# A nanobody against a Pseudomonas DUF1127 protein

The starting design is a nanobody (VHH) set against a helical surface of a DUF1127 domain-containing protein from Pseudomonas. All structures here are computed, and every effect reported rests on a model's assessment of the interface, not on measurement.

Target: MNRTTAHQLLLLLRRIRYSDPDRAFAQFMRFTGYVDALQDTGAYEAETLRRLDQLGLNAFAQRRGRNLVGE

Starting nanobody: QVQLQESGGGLVQAGGSLRLSCTASGRVGIILSMGWFRQAPGKEREFVATVNTLDGSTDYADSVKGRFTISRDNAKNTVYLQMNSLKPEDTAVYYCAAARGDRIYSESDATYWGQGTQVTVSS

Modelled complex:
Amino acid sequence: MNRTTAHQLLLLLRRIRYSDPDRAFAQFMRFTGYVDALQDTGAYEAETLRRLDQLGLNAFAQRRGRNLVGE
Amino acid sequence: QVQLQESGGGLVQAGGSLRLSCTASGRVGIILSMGWFRQAPGKEREFVATVNTLDGSTDYADSVKGRFTISRDNAKNTVYLQMNSLKPEDTAVYYCAAARGDRIYSESDATYWGQGTQVTVSS
């Protein structure tokens, strides 16, 4: 995985974790859309793509957990 | 890409019980909701039950409420439909559905579908 791709993934994960509550789902969908594009390149193993999905899901679940306490 | 595989259909007497299973594979981390639909011969496919994969919240069609229970095993990426007090009108092909959104109430909400499993309730 090249440095630019890794940097973009980190930025997208941070947007999920630290965005406004109302935007967290949209940021999660943005992350999964980026992983869709990585899948379409054919350059990544299925296991790598699943691990990326899990990182996004974990970030979203953690953000939503804070929302549930305050909402 | 997500694949859904149903199991557990069959023939059962009225008043009996049956448990359907649906296992998701592939990019399962993109799925926020799963559910069950059914289609009786000559009828439109109708919503049965749904579960949110993050908070576990559920909802049911009025026709099955109190008799059917949807549940999820997160570790196995599997949803279940426990069907109790079955009636002949429950006879249908039952379809598992999954979505990237956090709710499934209509066919248009679902992104992925299983092949269906036949449930036949005899009197």

Numbering runs sequentially along each chain, with no antibody scheme. In the nanobody's CDR1, R27 lies against target V35 and D36, forms salt bridges with D36 and D53, and hydrogen-bonds to Q39. Binder I30 rests on target T32, and binder L32 meets target F25, F28 and F60. In CDR2, L54 contacts target L57, F60 and R64, while D55 pairs with R64. In CDR3, R100 lies on target M29 and pairs with D36.

Replacements are always in the binder. Each mutant is built from and compared with the reference, the best design so far.

## The sites around target D36 and R64

What does G26→E/R100→N do? Binder G26 grazes target R50, and R100 contacts target M29 and D36.

Result: The mutant is far less likely to bind, by the model, and has no reliable pose. Asparagine is short and neutral, so losing the salt bridge to D36 is a plausible cause, though E26 may contribute.

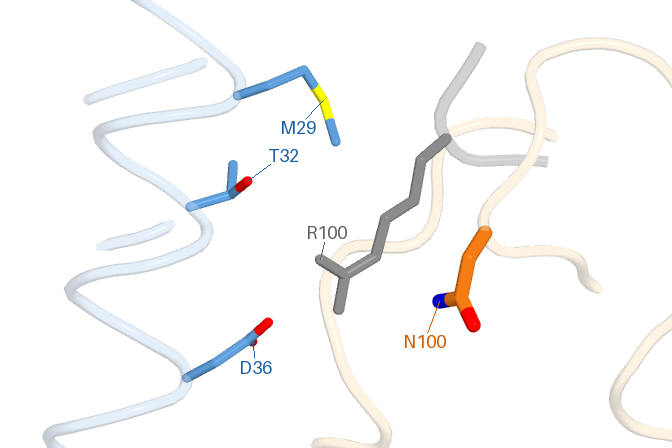
R100→N beside target M29, T32 and D36, with the old side chain gray, the new one orange and target residues blue. In every panel, a dashed line is a polar contact in that particular model; the text counts only contacts that most of the models share.

How does L54→F fare? The CDR2 leucine sits against target L57, F60 and R64.

Result: It is a poorer predicted binder. The phenylalanine touches target A61 and R64 but no longer L57 or F60. The larger, rigid ring probably cannot settle where leucine does.

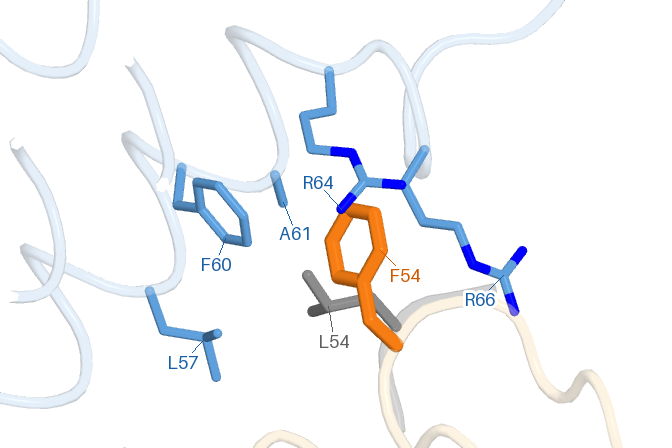
L54→F with target L57, F60, A61 and R64.

What follows from R27→S/D55→Y? Binder R27 engages target V35, D36, Q39 and D53, and D55 pairs with target R64.

Result: The mutant ranks far lower, and the model cannot place it with confidence. Neither new side chain can keep the old salt bridges, and the two effects cannot be separated here.

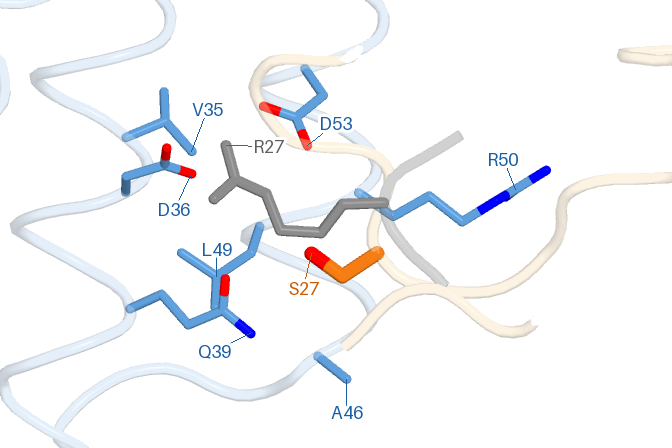
R27→S with target V35, D36, Q39 and D53.

What about D55→Q/R100→N? Binder D55 pairs with target R64, while R100 contacts target M29 and D36.

Result: This is predicted to impair binding severely, leaving no dependable pose. R100→N has now appeared in two such mutants, which casts suspicion on it without isolating it.

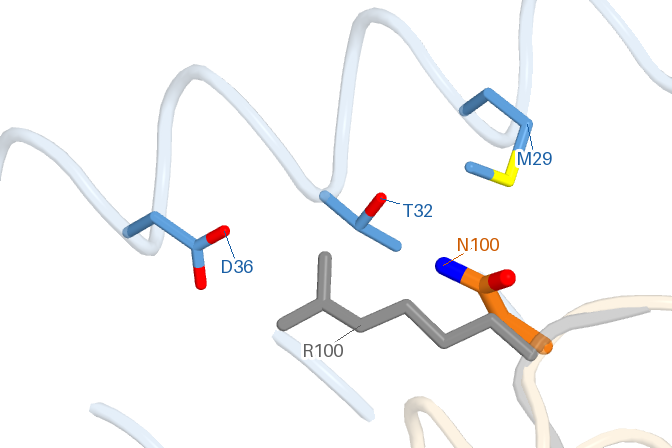
R100→N with target M29, T32 and D36.

## CDR1 and CDR3 against the helices

What does G29→P/D102→E change? Binder G29 only brushes target F28, D53 and L57, and D102 has no lasting contact.

Result: The pair is predicted to improve binding, and this mutant becomes the reference. P29 rests on target D53, Q54 and L57, while E102 lies against target R64 and forms a salt bridge with it. Proline may add surface and stiffen CDR1, and glutamate's extra carbon may supply reach. Either or both could account for the gain.

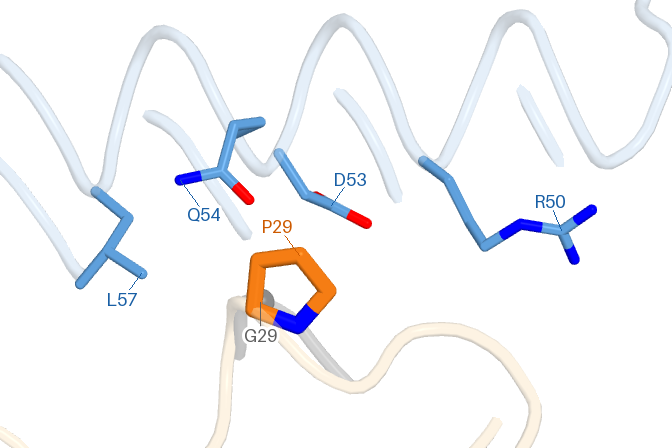
G29→P with target R50, D53, Q54 and L57.

What happens with I30→S? In the reference, this CDR1 isoleucine presses on target T32 and D53.

Result: The mutant ranks higher and is the new reference, carrying P29, S30 and E102. Serine only skims target F28, T32 and D53, but binder Q1 gains contact with target Q39, and binder R100 with target T32. A smaller, polar residue may suit these polar neighbours and let the nanobody settle closer.

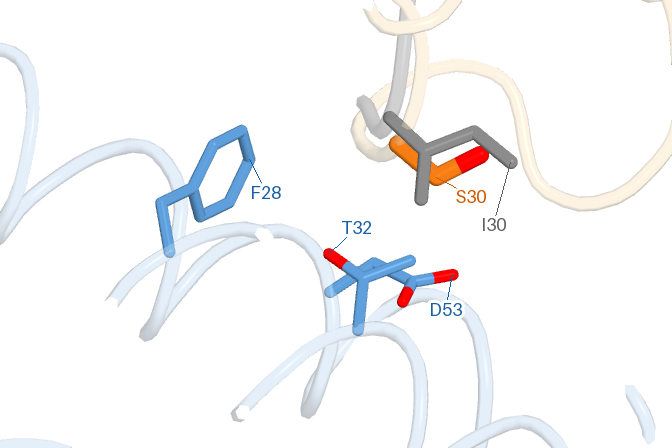
I30→S with target F28, T32 and D53.

How does R27→H/L32→I compare? Binder R27 holds target V35, D36, Q39 and D53, and now also hydrogen-bonds to the backbone of target T32. Binder L32 sits among target F25, F28 and F60.

Result: This is a much poorer predicted binder, with no convincing pose. Histidine lacks arginine's reach and dependable charge, while isoleucine branches nearer the backbone and may fit the rings badly. Either could be responsible.

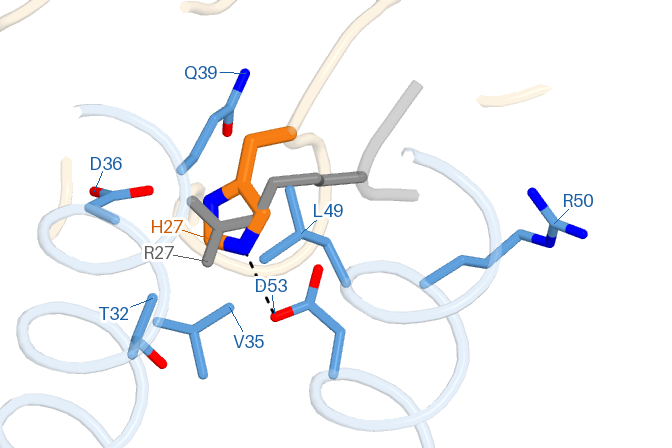
R27→H with target T32, V35, D36, Q39 and D53.

What does E102→N do? In the reference, the CDR3 glutamate lies on target F60 and pairs with target R64.

Result: Binding is less likely, by the model. N102 loses both contacts and merely brushes target F25, suggesting that glutamate's length, charge or both matter here.

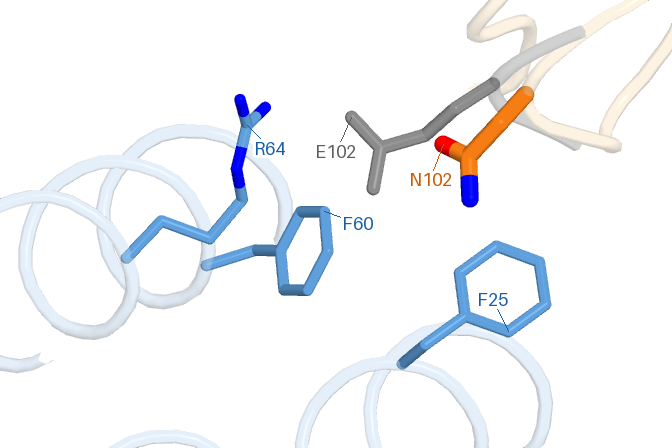
E102→N with target F25, F60 and R64.

What comes of R100→T/E102→D? Binder R100 contacts target M29, T32 and D36, and E102 contacts target F60 and R64.

Result: The mutant ranks far lower and finds no reliable placement. Both side chains are shorter, but earlier designs sit on the target with D102, so losing the arginine is the likelier main cause.

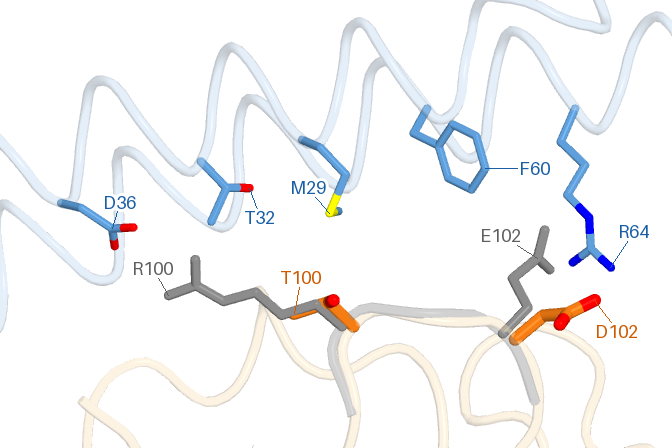
R100→T/E102→D overlaid on the reference pose, with target M29, T32, D36, F60 and R64.

How does P29→R/L32→R fare? Binder P29 rests on target D53, Q54 and L57, and binder L32 on target F25, F28 and F60.

Result: The model finds binding much less likely and settles on no pose. Burying a charge among phenylalanines is probably costly, and replacing proline may loosen the loop as well.

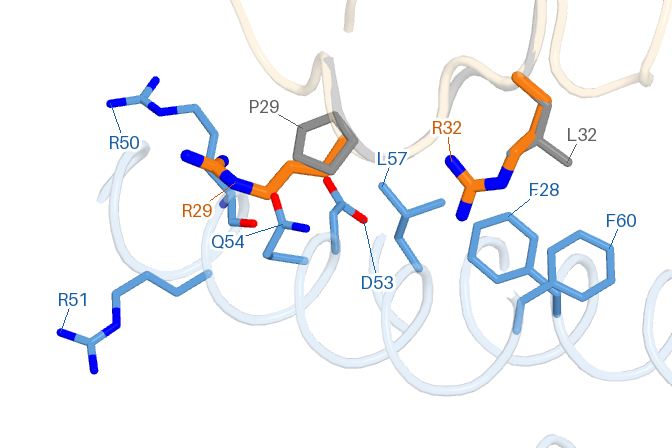
P29→R/L32→R overlaid on the reference pose, with target F28, D53, Q54, L57 and F60.

What about G26→R/S30→G? Both binder residues touch lightly, G26 at target R50 and S30 at target F28, T32 and D53.

Result: A large loss of binding is predicted, with no trustworthy pose. Such light contacts do not explain it. R26 might repel target R50, or changing the positions of glycines might reshape CDR1.

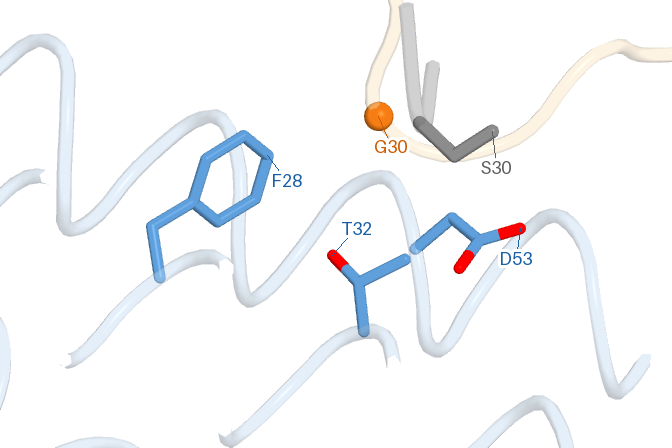
S30→G overlaid on the reference pose, with target F28, T32 and D53.

## The loops near target D36 and R50

What does R27→K do on its own? The arginine lies along target V35, pairs with D36 and D53, and hydrogen-bonds to Q39 and the T32 backbone.

Result: The mutant is a far poorer predicted binder and cannot be placed reliably. Positive charge alone appears insufficient. Arginine's flat guanidinium group can donate hydrogen bonds across a wider span than lysine's single amine.

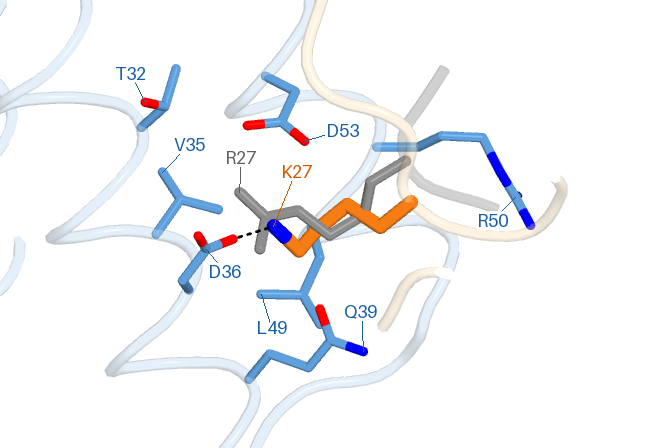
R27→K with target T32, V35, D36, Q39 and D53.

And R27→T? It replaces the same arginine, amid target T32, V35, D36, Q39 and D53.

Result: It ranks far lower, again without a dependable pose. Threonine offers neither reach nor charge, supporting the inference that this site needs arginine specifically.

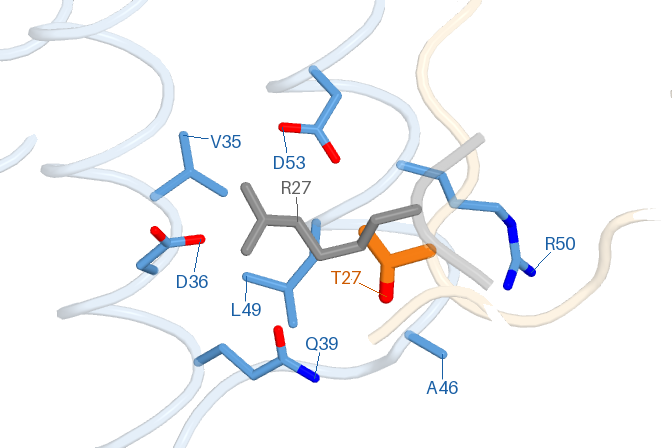
R27→T overlaid on the reference pose, with target V35, D36, Q39 and D53.

What follows from G26→W/P29→L? Binder G26 skims target R50, and P29 contacts target D53, Q54 and L57.

Result: The pair is predicted to impair binding greatly, and no clear pose emerges. Added bulk on both sides of binder R27 may crowd the target or distort the loop.

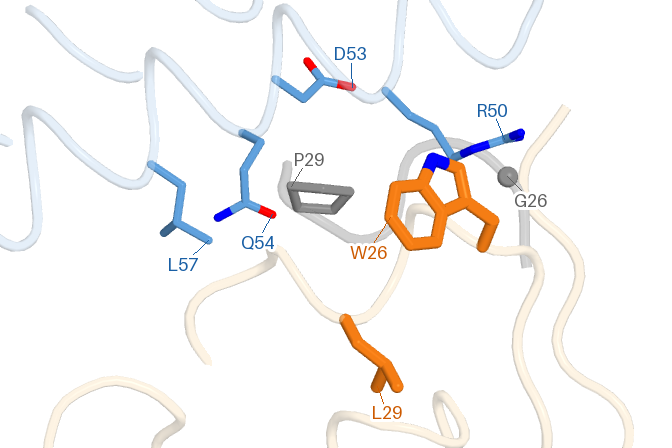
G26→W/P29→L overlaid on the reference pose, with target R50, D53, Q54 and L57.

How does R100→S compare? The CDR3 arginine stretches over target M29 and T32 to pair with D36.

Result: The mutant is much less likely to bind, by the model, and its placement is uncertain. This isolates position 100. Serine presumably supplies neither the packing nor the salt bridge, which could also explain the mutants with asparagine or threonine here.

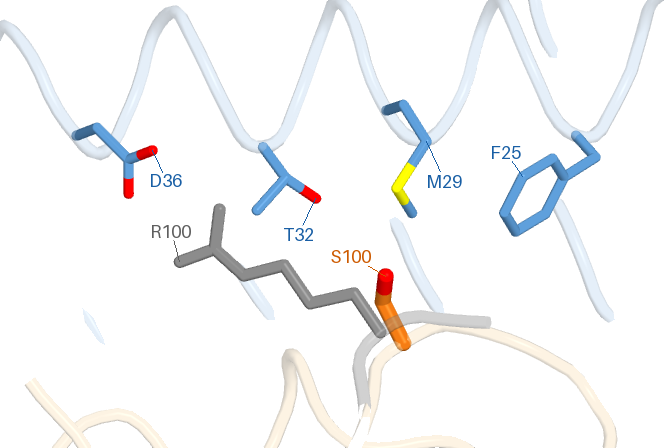
R100→S overlaid on the reference pose, with target F25, M29, T32 and D36.

What does G26→K/G101→T change? These binder glycines brush target R50 and F25, respectively.

Result: It ranks far lower, with no firm pose. Mutants with E, R, W or K at position 26 all fare this way, so charge cannot be the whole explanation. The loop may need glycine's backbone freedom, although each of these mutants carries a second replacement.

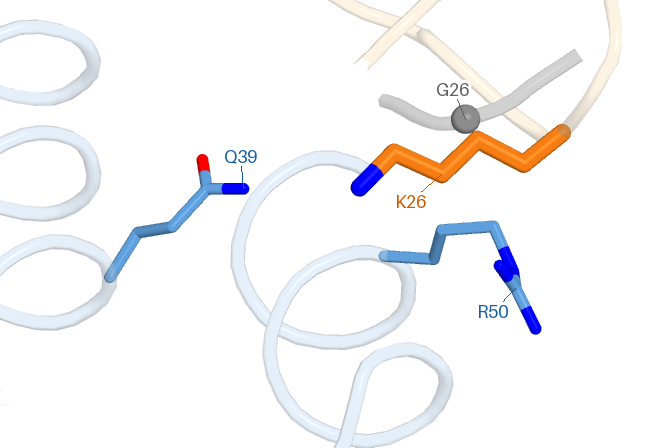
G26→K overlaid on the reference pose, with target Q39 and R50.

## Around target L57, F25 and R64

What happens with P29→G/G101→R? Binder P29 lies on target D53, Q54 and L57, and G101 grazes target F25.

Result: This is a poorer predicted binder. G29 only brushes target F28, D53 and L57, and R101 scarcely meets F25. Binder R27 gains packing on target Q39, but loses its packing on D36 and its hydrogen bond to the T32 backbone. Binder R100 comes off target M29. Proline may help position CDR1, though R101 could also cause these shifts.

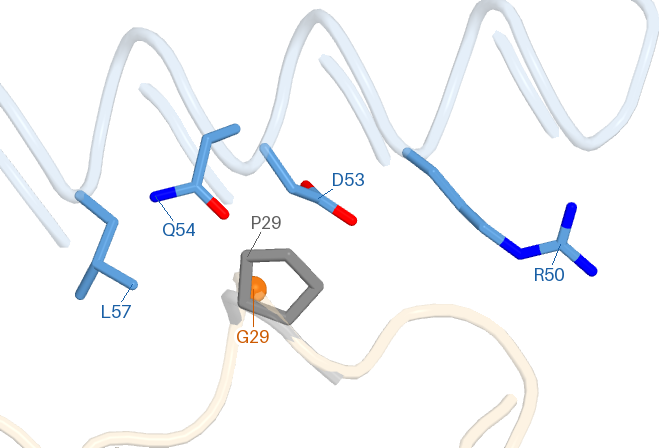
P29→G with target R50, D53, Q54 and L57.

What does D55→I do? The CDR2 aspartate forms a salt bridge with target R64.

Result: Predicted binding is about unchanged, and the reference stays. I55 makes no lasting contact, so this salt bridge seems dispensable, perhaps because binder E102 also pairs with R64. That points toward R27 and R100 in the earlier mutants that replace D55, although those lack E102.

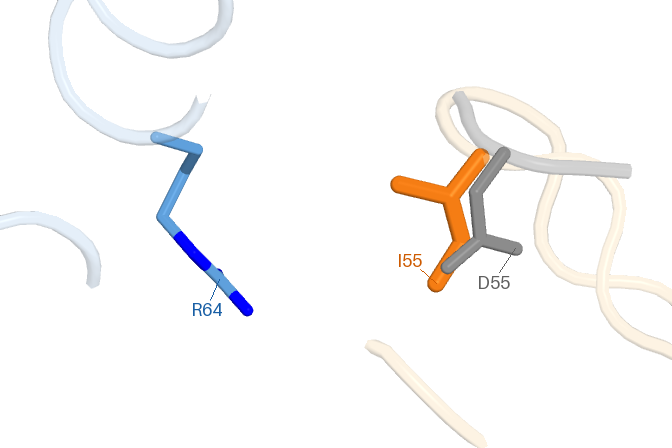
D55→I with target R64.

How does A99→S fare? This CDR3 alanine has no persistent contact with the target.

Result: The mutant ranks about level with the reference and is not carried forward. Serine makes no lasting contact either, so a small change here probably leaves the interface undisturbed.

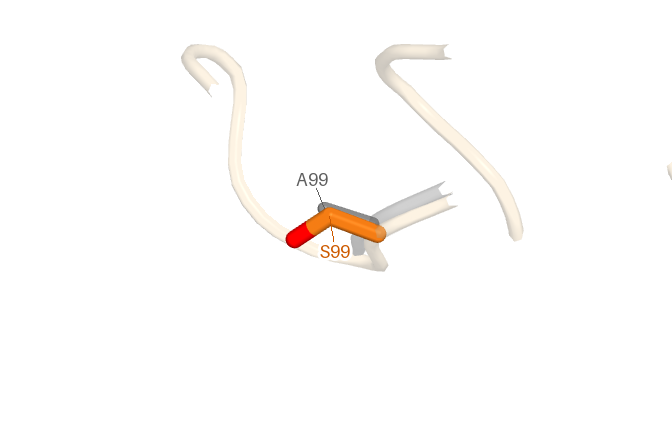
A99→S, with no target residue near enough to be drawn.

## The whole interface

The best design carries G29→P/I30→S/D102→E. It ranks far higher than the start, and the model is confident in its interface.

Final nanobody: QVQLQESGGGLVQAGGSLRLSCTASGRVPSILSMGWFRQAPGKEREFVATVNTLDGSTDYADSVKGRFTISRDNAKNTVYLQMNSLKPEDTAVYYCAAARGERIYSESDATYWGQGTQVTVSS

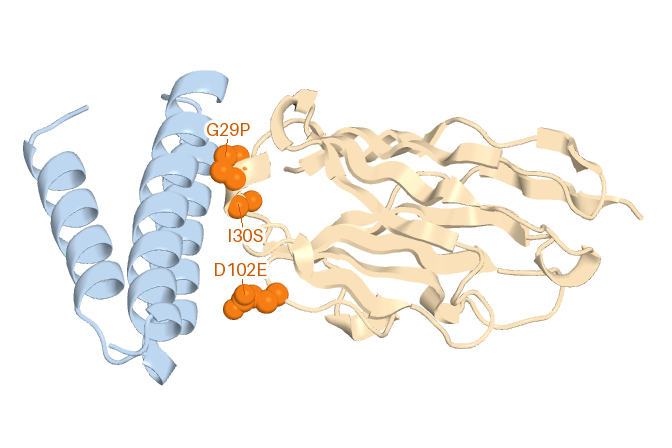
The final complex, with the target pale blue, the binder pale orange and side chains that differ from the start as orange spheres.

The predictions favor two binder arginines converging on target D36: R27, which also reaches target D53, Q39 and the T32 backbone, and R100, which lies over target M29 and T32. They favor leucine at binder 54, against target L57 and F60, and glutamate at 102, reaching target F60 and R64. In CDR1 they favor a small polar residue at 30 and, on the evidence of paired replacements only, glycine at 26, proline at 29 and leucine at 32 among the target's phenylalanines. Binder positions 55 and 99 look more tolerant.

The model argues against replacing either arginine, even with lysine at 27, and against phenylalanine at 54 or a short neutral side chain at 102. Less certainly, it disfavors large side chains at 26 and a charge at 32.